# Substitutions in a minibinder against a cyclin-like domain

The target was a cyclin-like domain-containing protein from Mesangiospermae.

Target sequence: MRAVVVDWLVVLAEEFELHAETLHLAVSYVDRFLTMNVVARDKLQLLAVTALLVAAKYEEIESAEMKVNIYINSMDNTYTKQQVVKMEADLLKSLNFQIGGPTVTTFLRT

Starting binder sequence: GRSLKDLRPDDVNIGFDPERGRIWVVVPEEDVEDDNDEDDKRALVEMILDFLEENPDKYGGIITEEDKRRFRKKLIKMLDDDDRFFVFNVR

A model of the two together, with the target as the first chain:
Amino acid sequence: MRAVVVDWLVVLAEEFELHAETLHLAVSYVDRFLTMNVVARDKLQLLAVTALLVAAKYEEIESAEMKVNIYINSMDNTYTKQQVVKMEADLLKSLNFQIGGPTVTTFLRT
Amino acid sequence: GRSLKDLRPDDVNIGFDPERGRIWVVVPEEDVEDDNDEDDKRALVEMILDFLEENPDKYGGIITEEDKRRFRKKLIKMLDDDDRFFVFNVR
């Protein structure tokens, strides 16, 4: 399960010429999410592309992020935009908004 | 659901990564209408910019009019694309 997702992320990161740090973040996001959540087999690909999108938004310049977005849009027959947005929200909540690792702080406002 | 224009700072998750010089924003998707017009999106964007400007010690960098203009442009575009997670490079 995890090995299949990681292999797939490696292929996509190579295809889109993403930095190694972006791939490492995406794998980290998948690992942390799977620790906290049960994910159906037919949703593993959704988790993977969403984790890659979050990592790309954070680490990459806009043109590389755009490549990931175009790929996700091409999956419209597999996953809807709403499914991707929902998974993104769930992923960020599961990470407690610690997107960039231990040095990033969420300023929850009150 | 609520319109984007009715969201307050408490409804939005904003963070800052000082090592990378990045501000990130998460706009809630739950209980929010999905048919917001341009005025609704602009109202949200201005609320976020006002909050950042009022809290410069927390968010390290949206101070110049150029930074605000770049932030507006990116955030509006991402809202137009139905995105809810935005990252802005301050350097």
């Amino acid at each position: 399960m995890r090995a299949v997702v990681v292999d797939w992320l490696v292929v996509l990161a190579e295809e889109f010429e993403l930095h190694a740090e972006t791939l490492h973040l995406a794998v980290s996001y998948v690992d942390r999410f799977l620790t906290m959540n049960v994910v159906a087999r037919d949703k593993l690909q959704l988790l993977a592309v969403t984790a890659l999108l979050v990592a790309a938004k954070y680490e990459e310049i806009e043109s590389a992020e755009m490549k990931v977005n175009i790929y996700i849009n091409s999956m419209d027959n597999t996953y809807t935009k709403q499914q991707v947005v929902k998974m993104e929200a769930d992923l960020l909540k599961s990470l407690n908004f610690q997107i960039g690792g231990p040095t990033v702080t969420t300023f929850l406002r009150t | 659901g609520r319109s984007l224009k009715d969201l307050r700072p408490d409804d939005v998750n904003i963070g800052f990564d000082p090592e990378r010089g990045r501000i990130w924003v998460v706009v809630p998707e739950e209980d929010v209408e999905d048919d917001n017009d341009e005025d609704d999106k602009r109202a949200l964007v201005e609320m976020i910019l006002d909050f950042l400007e009022e809290n410069p010690d927390k968010y390290g960098g949206i101070i110049t009019e150029e930074d605000k203009r770049r932030f507006r442009k990116k955030l509006i575009k991402m809202l137009d694309d139905d995105d809810r997670f935005f990252v802005f490079n301050v350097r």

All structures and binding outcomes here were predicted, and none was checked by experiment.

## The binder's strands and flanking loops

Round 1 made Gly15Met/Tyr59His in the binder. Gly15, on the first strand, grazed target Phe107, and loop residue Tyr59 grazed target Arg109. The pair was predicted to diminish binding. Met15 lay against target Phe97 and Phe107, but His59 had no lasting contact, and binder Trp24 left target Phe97. Losses elsewhere may have outweighed the methionine's gain.

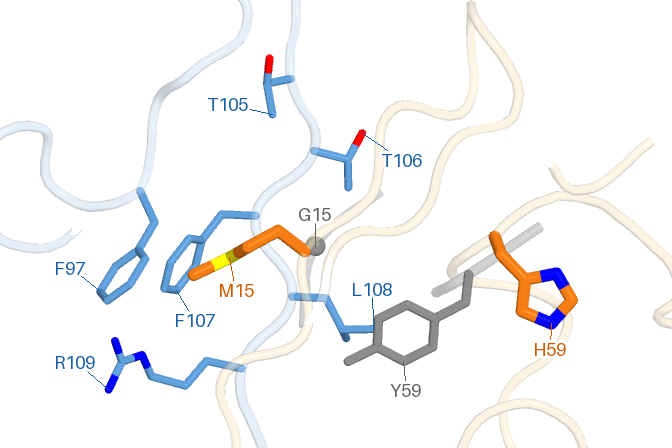
Gly15Met/Tyr59His near target Phe97, Phe107 and Arg109, with old side chains gray, new ones orange and target residues blue. In every panel, a dashed line is a polar contact in that particular model; only those that persist from model to model count as bonds in the text.

Round 2 tried Trp24Ile/Lys58Leu. Second-strand Trp24 rested on target Phe97, Ile99 and Thr106, while binder Lys58 sat near the like charge of target Arg109. These changes were expected to hurt. Ile24 met target Tyr58, Ile99 and Phe107, and Leu58 only brushed target Leu108. Since Ile24 still found nonpolar partners, the contacts offered no clear explanation.

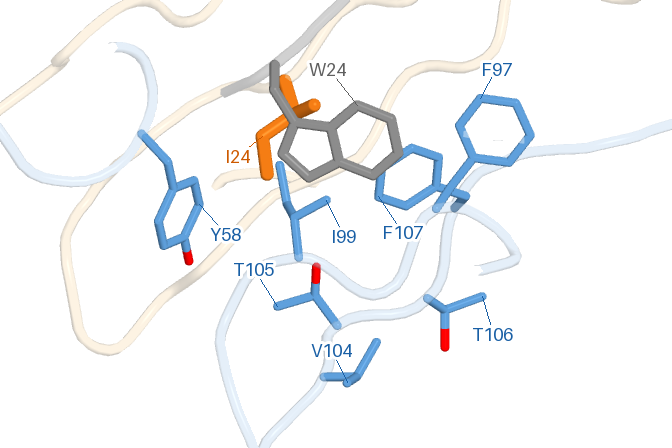
Trp24Ile among target Tyr58, Phe97, Ile99 and Phe107.

Round 3 combined Pro9Ile/Arg22Pro/Glu29Lys/Lys74Asn. Second-strand Arg22 hydrogen-bonded to the backbone of target Tyr58, and loop residue Glu29 touched target Val85 and Ala89. Pro9 and Lys74 had no regular partners. Predicted binding diminished sharply, and the binder could not be placed reliably. Proline lacks a backbone NH and may have disrupted the strand, though it was not tested alone.

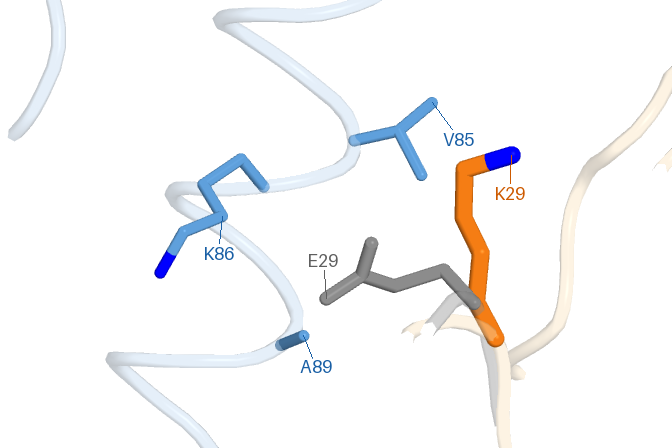
Glu29Lys beside target Val85, Lys86 and Ala89.

Round 4 introduced Phe51His/Phe85Leu. Phe51, in the binder's first helix, leaned on target Arg109. Third-strand Phe85 nestled among target Val54, Lys57, Glu88, Leu92 and Ile99, with a backbone hydrogen bond to Lys57. The pair was expected to hurt badly, and no dependable complex emerged. Leucine may have underfilled the pocket that held the ring.

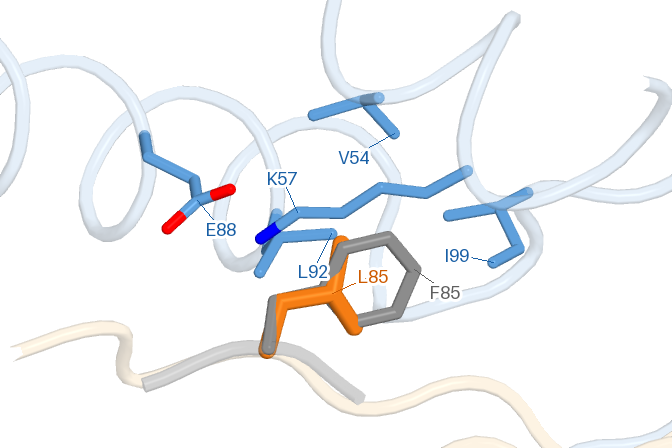
Phe85Leu among target Val54, Lys57, Glu88, Leu92 and Ile99.

Round 5 tested Pro9Asp/Asp17Leu/Glu30Ala/Val87Tyr. Binder Asp17 hydrogen-bonded to target Tyr58, Glu30 formed a salt bridge with target Lys93, and Val87 sat against target Lys57 and Tyr58. Pro9 was free of the target. A large drop in binding was predicted, with the binding mode left uncertain. Lost polar bonds or crowding by the new tyrosine could have contributed.

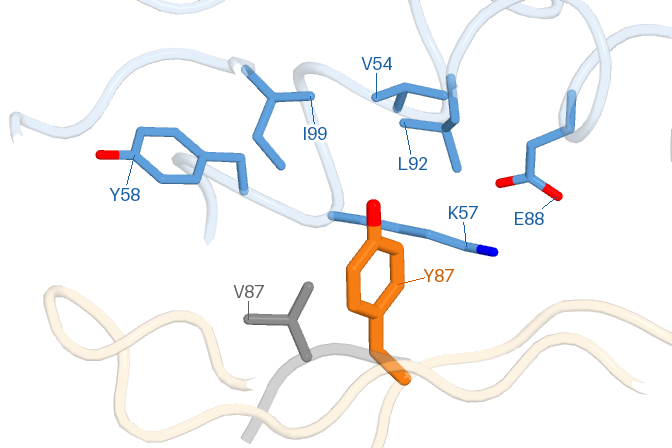
Val87Tyr near target Lys57, Tyr58 and Ile99.

## Around target Tyr58 and Phe97

Round 6 made Arg22Lys/Val26Gln on the binder's second strand. Arg22 touched target Tyr58 and Glu59 and bonded to the Tyr58 backbone, while Val26 covered target Leu92 and Phe97. The pair was predicted to boost binding and became the template, the design on which further substitutions were made. Lys22 kept the hydrogen bond and Gln26 kept both neighbors. The contacts did not explain the gain, especially as binder Glu30 lost its salt bridge.

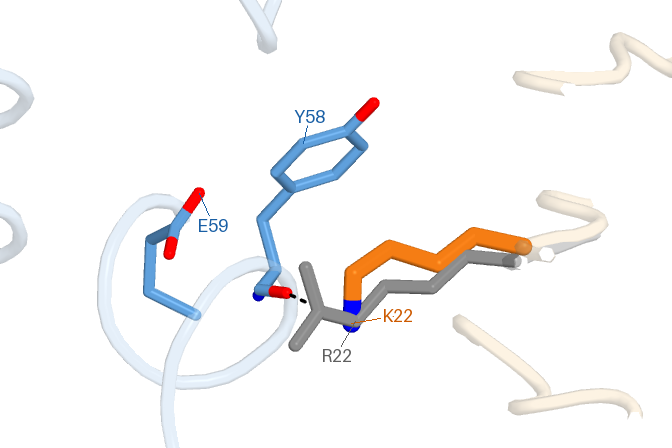
Arg22Lys beside target Tyr58 and Glu59.

Round 7 brought in Asp10Glu/Gly15Met, where neither old residue consistently touched the target. This was expected to help, and both were carried forward. Glu10 just reached target Thr110, and Met15 spread over target Phe97, Thr105 and Thr106. Binder Trp24 also gained a hydrogen bond to the target Phe97 backbone. Methionine's flexible, nonpolar chain plausibly filled space that glycine left empty. Its different showing in round 1 suggested that the accompanying substitutions mattered.

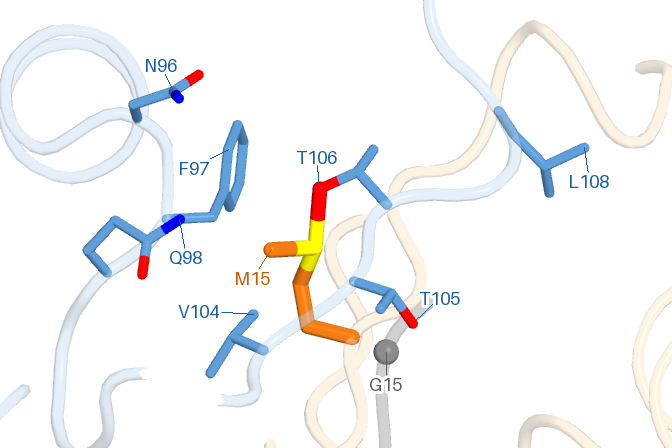
Gly15Met near target Phe97, Thr105 and Thr106.

Round 8 tried Asn13Tyr/Arg20Tyr/Asp34Gln/Lys58Ile. Binder Asn13 lay on target Phe97 and Arg20 on target Tyr58. Asp34 skimmed target Gln82, and Lys58 had no stable partner. The set was predicted to diminish binding greatly. Tyr13 stayed on Phe97, Tyr20 scarcely reached Tyr58, and the other two stood clear. Removing a positive charge near target Glu21 and Glu59 may have been costly.

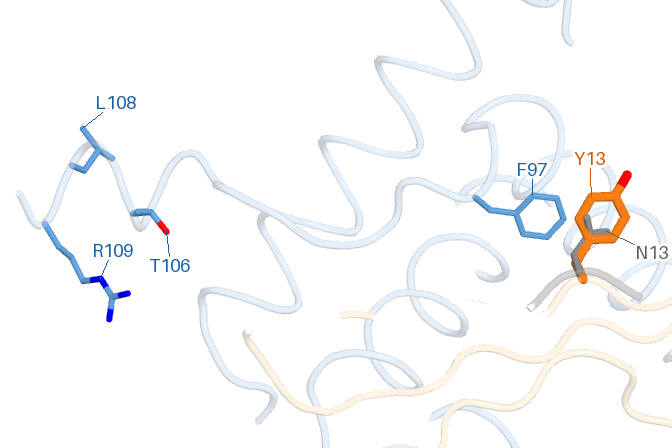
Asn13Tyr near target Phe97, Thr106 and Arg109.

Round 9 combined Asn13Gly/Met15Ile/Phe51Arg/Phe85Pro. Binder Asn13 and Met15 shared target Phe97, Phe51 brushed target Leu108, and Phe85 filled its pocket beside target Lys57. The expected harm was severe, and no trustworthy pose was found. Proline at 85 removed both a ring and a backbone NH, a likely problem, although the first strand also lost side-chain bulk.

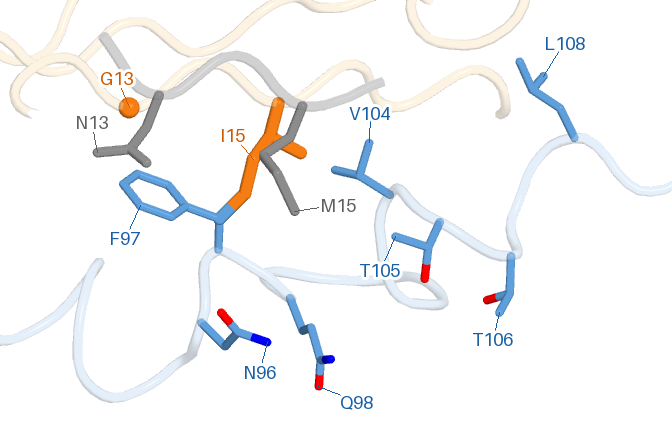
Met15Ile and Asn13Gly near target Phe97, Thr105 and Thr106.

## The loops and the pocket beside target Lys57

Round 10 made Asp83His/Val87Ile. The binder's loop residue Asp83 formed a salt bridge with target Lys81, and third-strand Val87 touched target Lys57 and Tyr58. Binding was predicted to diminish steeply. The binder shifted, with His83 meeting target Leu53 and hydrogen-bonding to target Lys57 and Asn69. Ile87 kept valine's partners. The new bonds apparently did not make up for the lost charge pair and altered seating.

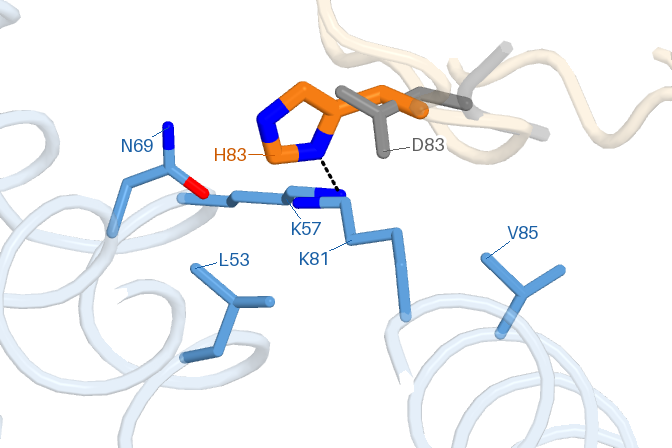
Asp83His among target Leu53, Lys57, Asn69 and Lys81.

Round 11 tested Glu19Gln/Arg20Gly in the turn between the binder's first two strands. Glu19 grazed target Thr103, and Arg20 lay along target Tyr58. The pair was expected to hurt. Gln19 settled against Thr103, but Gly20 lost touch with the target, and binder Trp24 and Gln26 each lost an interaction with target Phe97. Glycine may have loosened the turn as well as uncovering Tyr58.

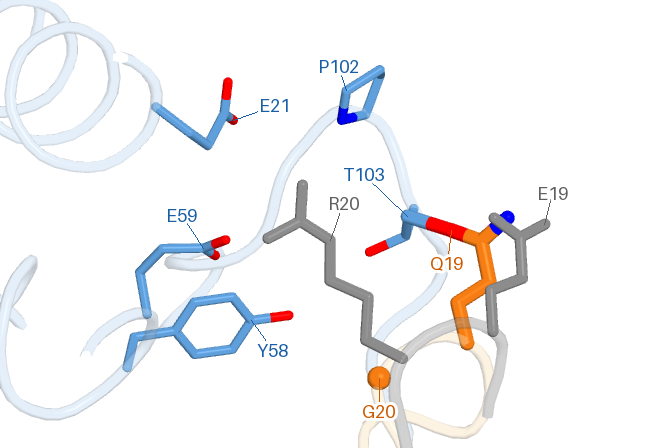
Arg20Gly and Glu19Gln near target Glu21, Tyr58, Glu59 and Thr103.

Round 12 introduced Asn13Phe/Glu29Arg/Tyr59His/Phe85Leu. Binder Asn13 touched target Phe97, Glu29 touched target Val85, Phe85 occupied its pocket, and Tyr59 had no lasting contact. Together they were predicted to diminish binding drastically, leaving the complex unresolved. Phe85Leu was shared with round 4, which strengthened the suspicion that leucine fitted poorly.

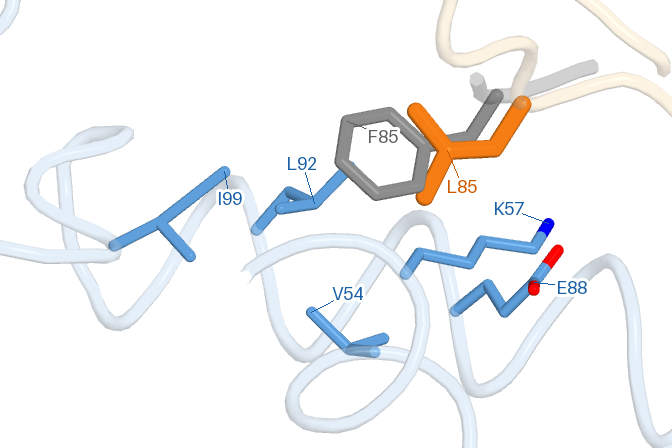
Phe85Leu beside target Val54, Lys57, Leu92 and Ile99.

Round 13 tried Met15Pro/Arg20Trp/Glu29Tyr/Lys74Asn. Binder Met15 covered target Phe97, Thr105 and Thr106, Arg20 met target Tyr58, and Glu29 met target Val85. Second-helix Lys74 now had a salt bridge to target Glu62. This set was expected to hurt greatly. The pose moved, Pro15 and Trp20 made only glancing contacts, and Asn74 made none, although Tyr29 added target Lys86. Weaker packing and the lost salt bridge probably added up.

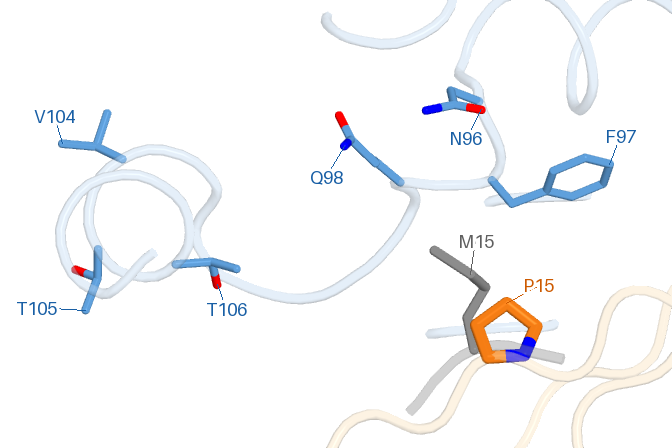
Met15Pro near target Phe97, Thr105 and Thr106.

Round 14 made Met15Gly/Phe85Tyr, altering the binder's methionine over target Phe97 and its ring in the pocket beside target Lys57. A large loss of binding was predicted. Tyr85 kept all of phenylalanine's contacts, whereas Gly15 only brushed target Leu108, and binder Trp24 lost its bond to the target Phe97 backbone. That pointed toward the missing methionine, though burying a new hydroxyl might also have carried a cost.

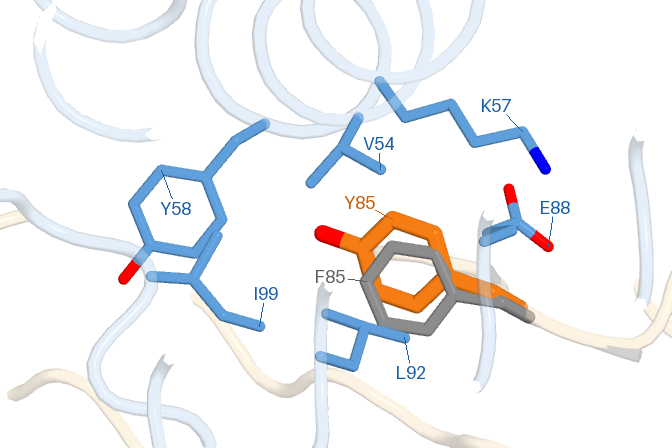
Phe85Tyr among target Val54, Lys57, Glu88, Leu92 and Ile99.

## Target Phe97 through Thr110 and the neighboring surface

Round 15 combined Met15Gly/Trp24Leu/Gln26Val/Met47Ala. Binder Met15, Trp24 and Gln26 all engaged target Phe97, with Trp24 also on target Tyr58 and Ile99, and Gln26 on target Leu92. Helical Met47 had no regular target partner. The combination was expected to hurt substantially. Leu24 found target Tyr58, Ile99, Thr105 and Phe107, but Gly15 made only faint contacts and Val26 lost Leu92. As in round 14, removing the methionine was a plausible cause.

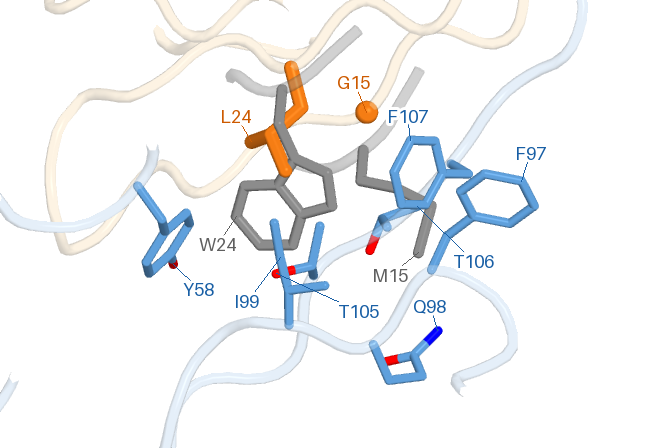
Trp24Leu and Met15Gly near target Tyr58, Phe97, Ile99 and Phe107.

Round 16 tested Asn13Met/Pro18Tyr/Lys74Tyr/Val87Tyr. Binder Asn13 touched target Phe97, Lys74 paired with target Glu62, and Val87 lay against target Lys57 and Tyr58. Pro18 stood clear. Predicted binding fell heavily, and no pose was convincing. Val87Tyr had also appeared in round 5, hinting that a large ring did not fit there.

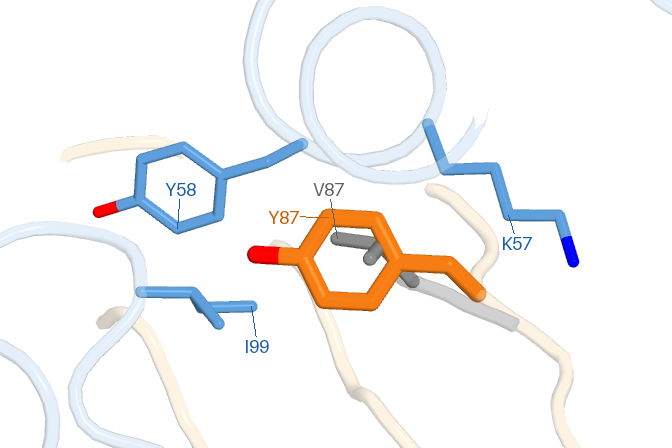
Val87Tyr beside target Lys57, Tyr58 and Ile99.

Round 17 introduced Asn13Asp/Phe16Tyr/Trp24Leu/Glu33Asp. On the binder's first strand, Asn13 touched target Phe97 and Phe16 skimmed target Thr105. Trp24 lay on target Tyr58 and Ile99 and bonded to the target Phe97 backbone, while Glu33 had no steady partner. The set was predicted to boost binding and became the template.

The pose shifted. Asp13 kept Phe97 and added a salt bridge to target Arg109, and Leu24 sat on target Ile99 and Phe107. Tyr16 formed a backbone-to-backbone hydrogen bond with target Leu108, and binder Val12 gained a backbone bond to target Thr110. The gain probably came from the first strand lining up with the target's terminal segment, but no substitution could be credited alone.

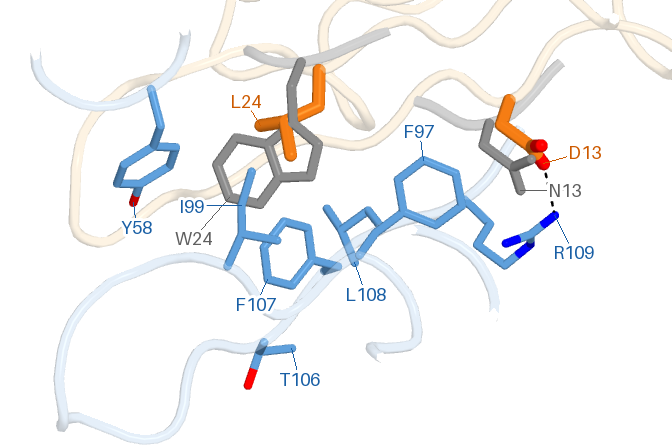
Trp24Leu and Asn13Asp near target Phe97, Ile99, Phe107 and Arg109.

Round 18 made Ser3Lys/Lys58Asp in the binder's loops. Ser3 had no lasting contact, and Lys58 lightly touched target Leu108, Arg109 and Thr110. Binding was predicted to stay about level, so the template was kept. Lys3 remained free, and Asp58 rested on Leu108 without forming a salt bridge to Arg109, which may explain why reversing the charge achieved little.

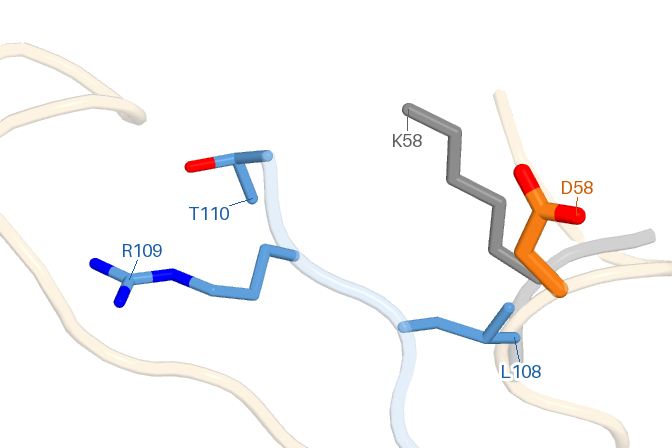
Lys58Asp beside target Leu108, Arg109 and Thr110.

Round 19 tried Pro9Ser/Pro18Gln. These binder loop prolines only grazed the target, Pro9 at Thr110 and Pro18 at Thr105 and Thr106. The pair was expected neither to help nor to hurt appreciably, and it was not carried forward. Neither new residue held a contact, suggesting that both positions were peripheral.

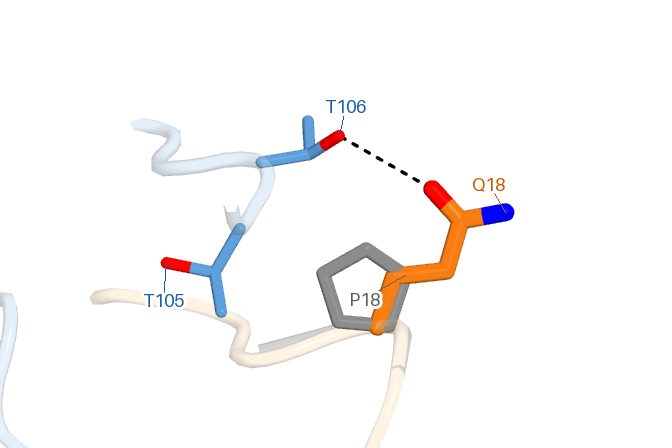
Pro18Gln near target Thr105 and Thr106.

## The whole interface

The best design came from round 17 and carried Asp10Glu/Asn13Asp/Gly15Met/Phe16Tyr/Arg22Lys/Trp24Leu/Val26Gln/Glu33Asp. It was predicted to bind far better than the starting binder, with a confidently modelled interface.

Final binder sequence: GRSLKDLRPEDVDIMYDPERGKILVQVPEEDVDDDNDEDDKRALVEMILDFLEENPDKYGGIITEEDKRRFRKKLIKMLDDDDRFFVFNVR

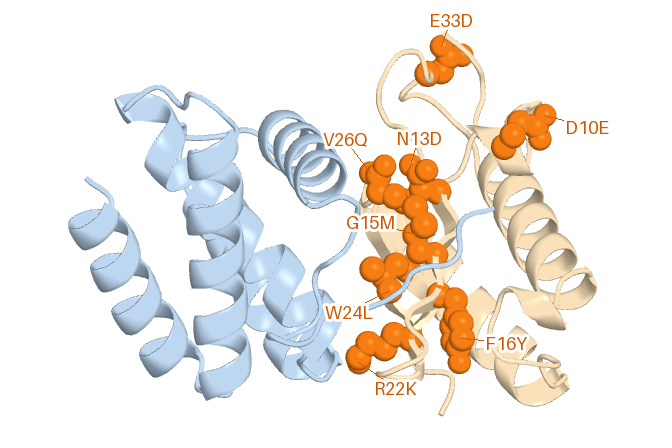
The final complex, with the target pale blue, the binder pale orange and side chains that differ from the start as orange spheres.

The predictions favored nonpolar cover for target Leu92, Phe97, Ile99 and Phe107. In the final model, binder Phe85 filled the pocket by target Lys57, Leu92 and Ile99, with compact Val87 alongside. Met15 spanned target Phe97, Phe107 and Arg109, Leu24 covered Ile99 and Phe107, and Gln26 lay across Ala89, Leu92 and Phe97.

Around this core, the favored design had polar partners. Binder Asp13 paired with target Arg109, Asp83 with target Lys57, and Arg20 with target Glu21 and Glu59. Binder Asp17 and Lys22 hydrogen-bonded to target Tyr58, while the backbones of binder Val12, Ile14 and Tyr16 bonded to target Thr110 or Leu108.

Substitutions were always tested in groups, so the cautions are inferences. The predictions disfavored designs that replaced binder Phe85, Met15, Arg20 or Glu29, removed the charge at Asp83, put tyrosine at 87, or placed proline in a strand. They favored a binder with an aromatic ring in the pocket, flexible nonpolar side chains over the target's phenylalanines, complementary charges at the rim, and an intact strand along the target's terminal segment.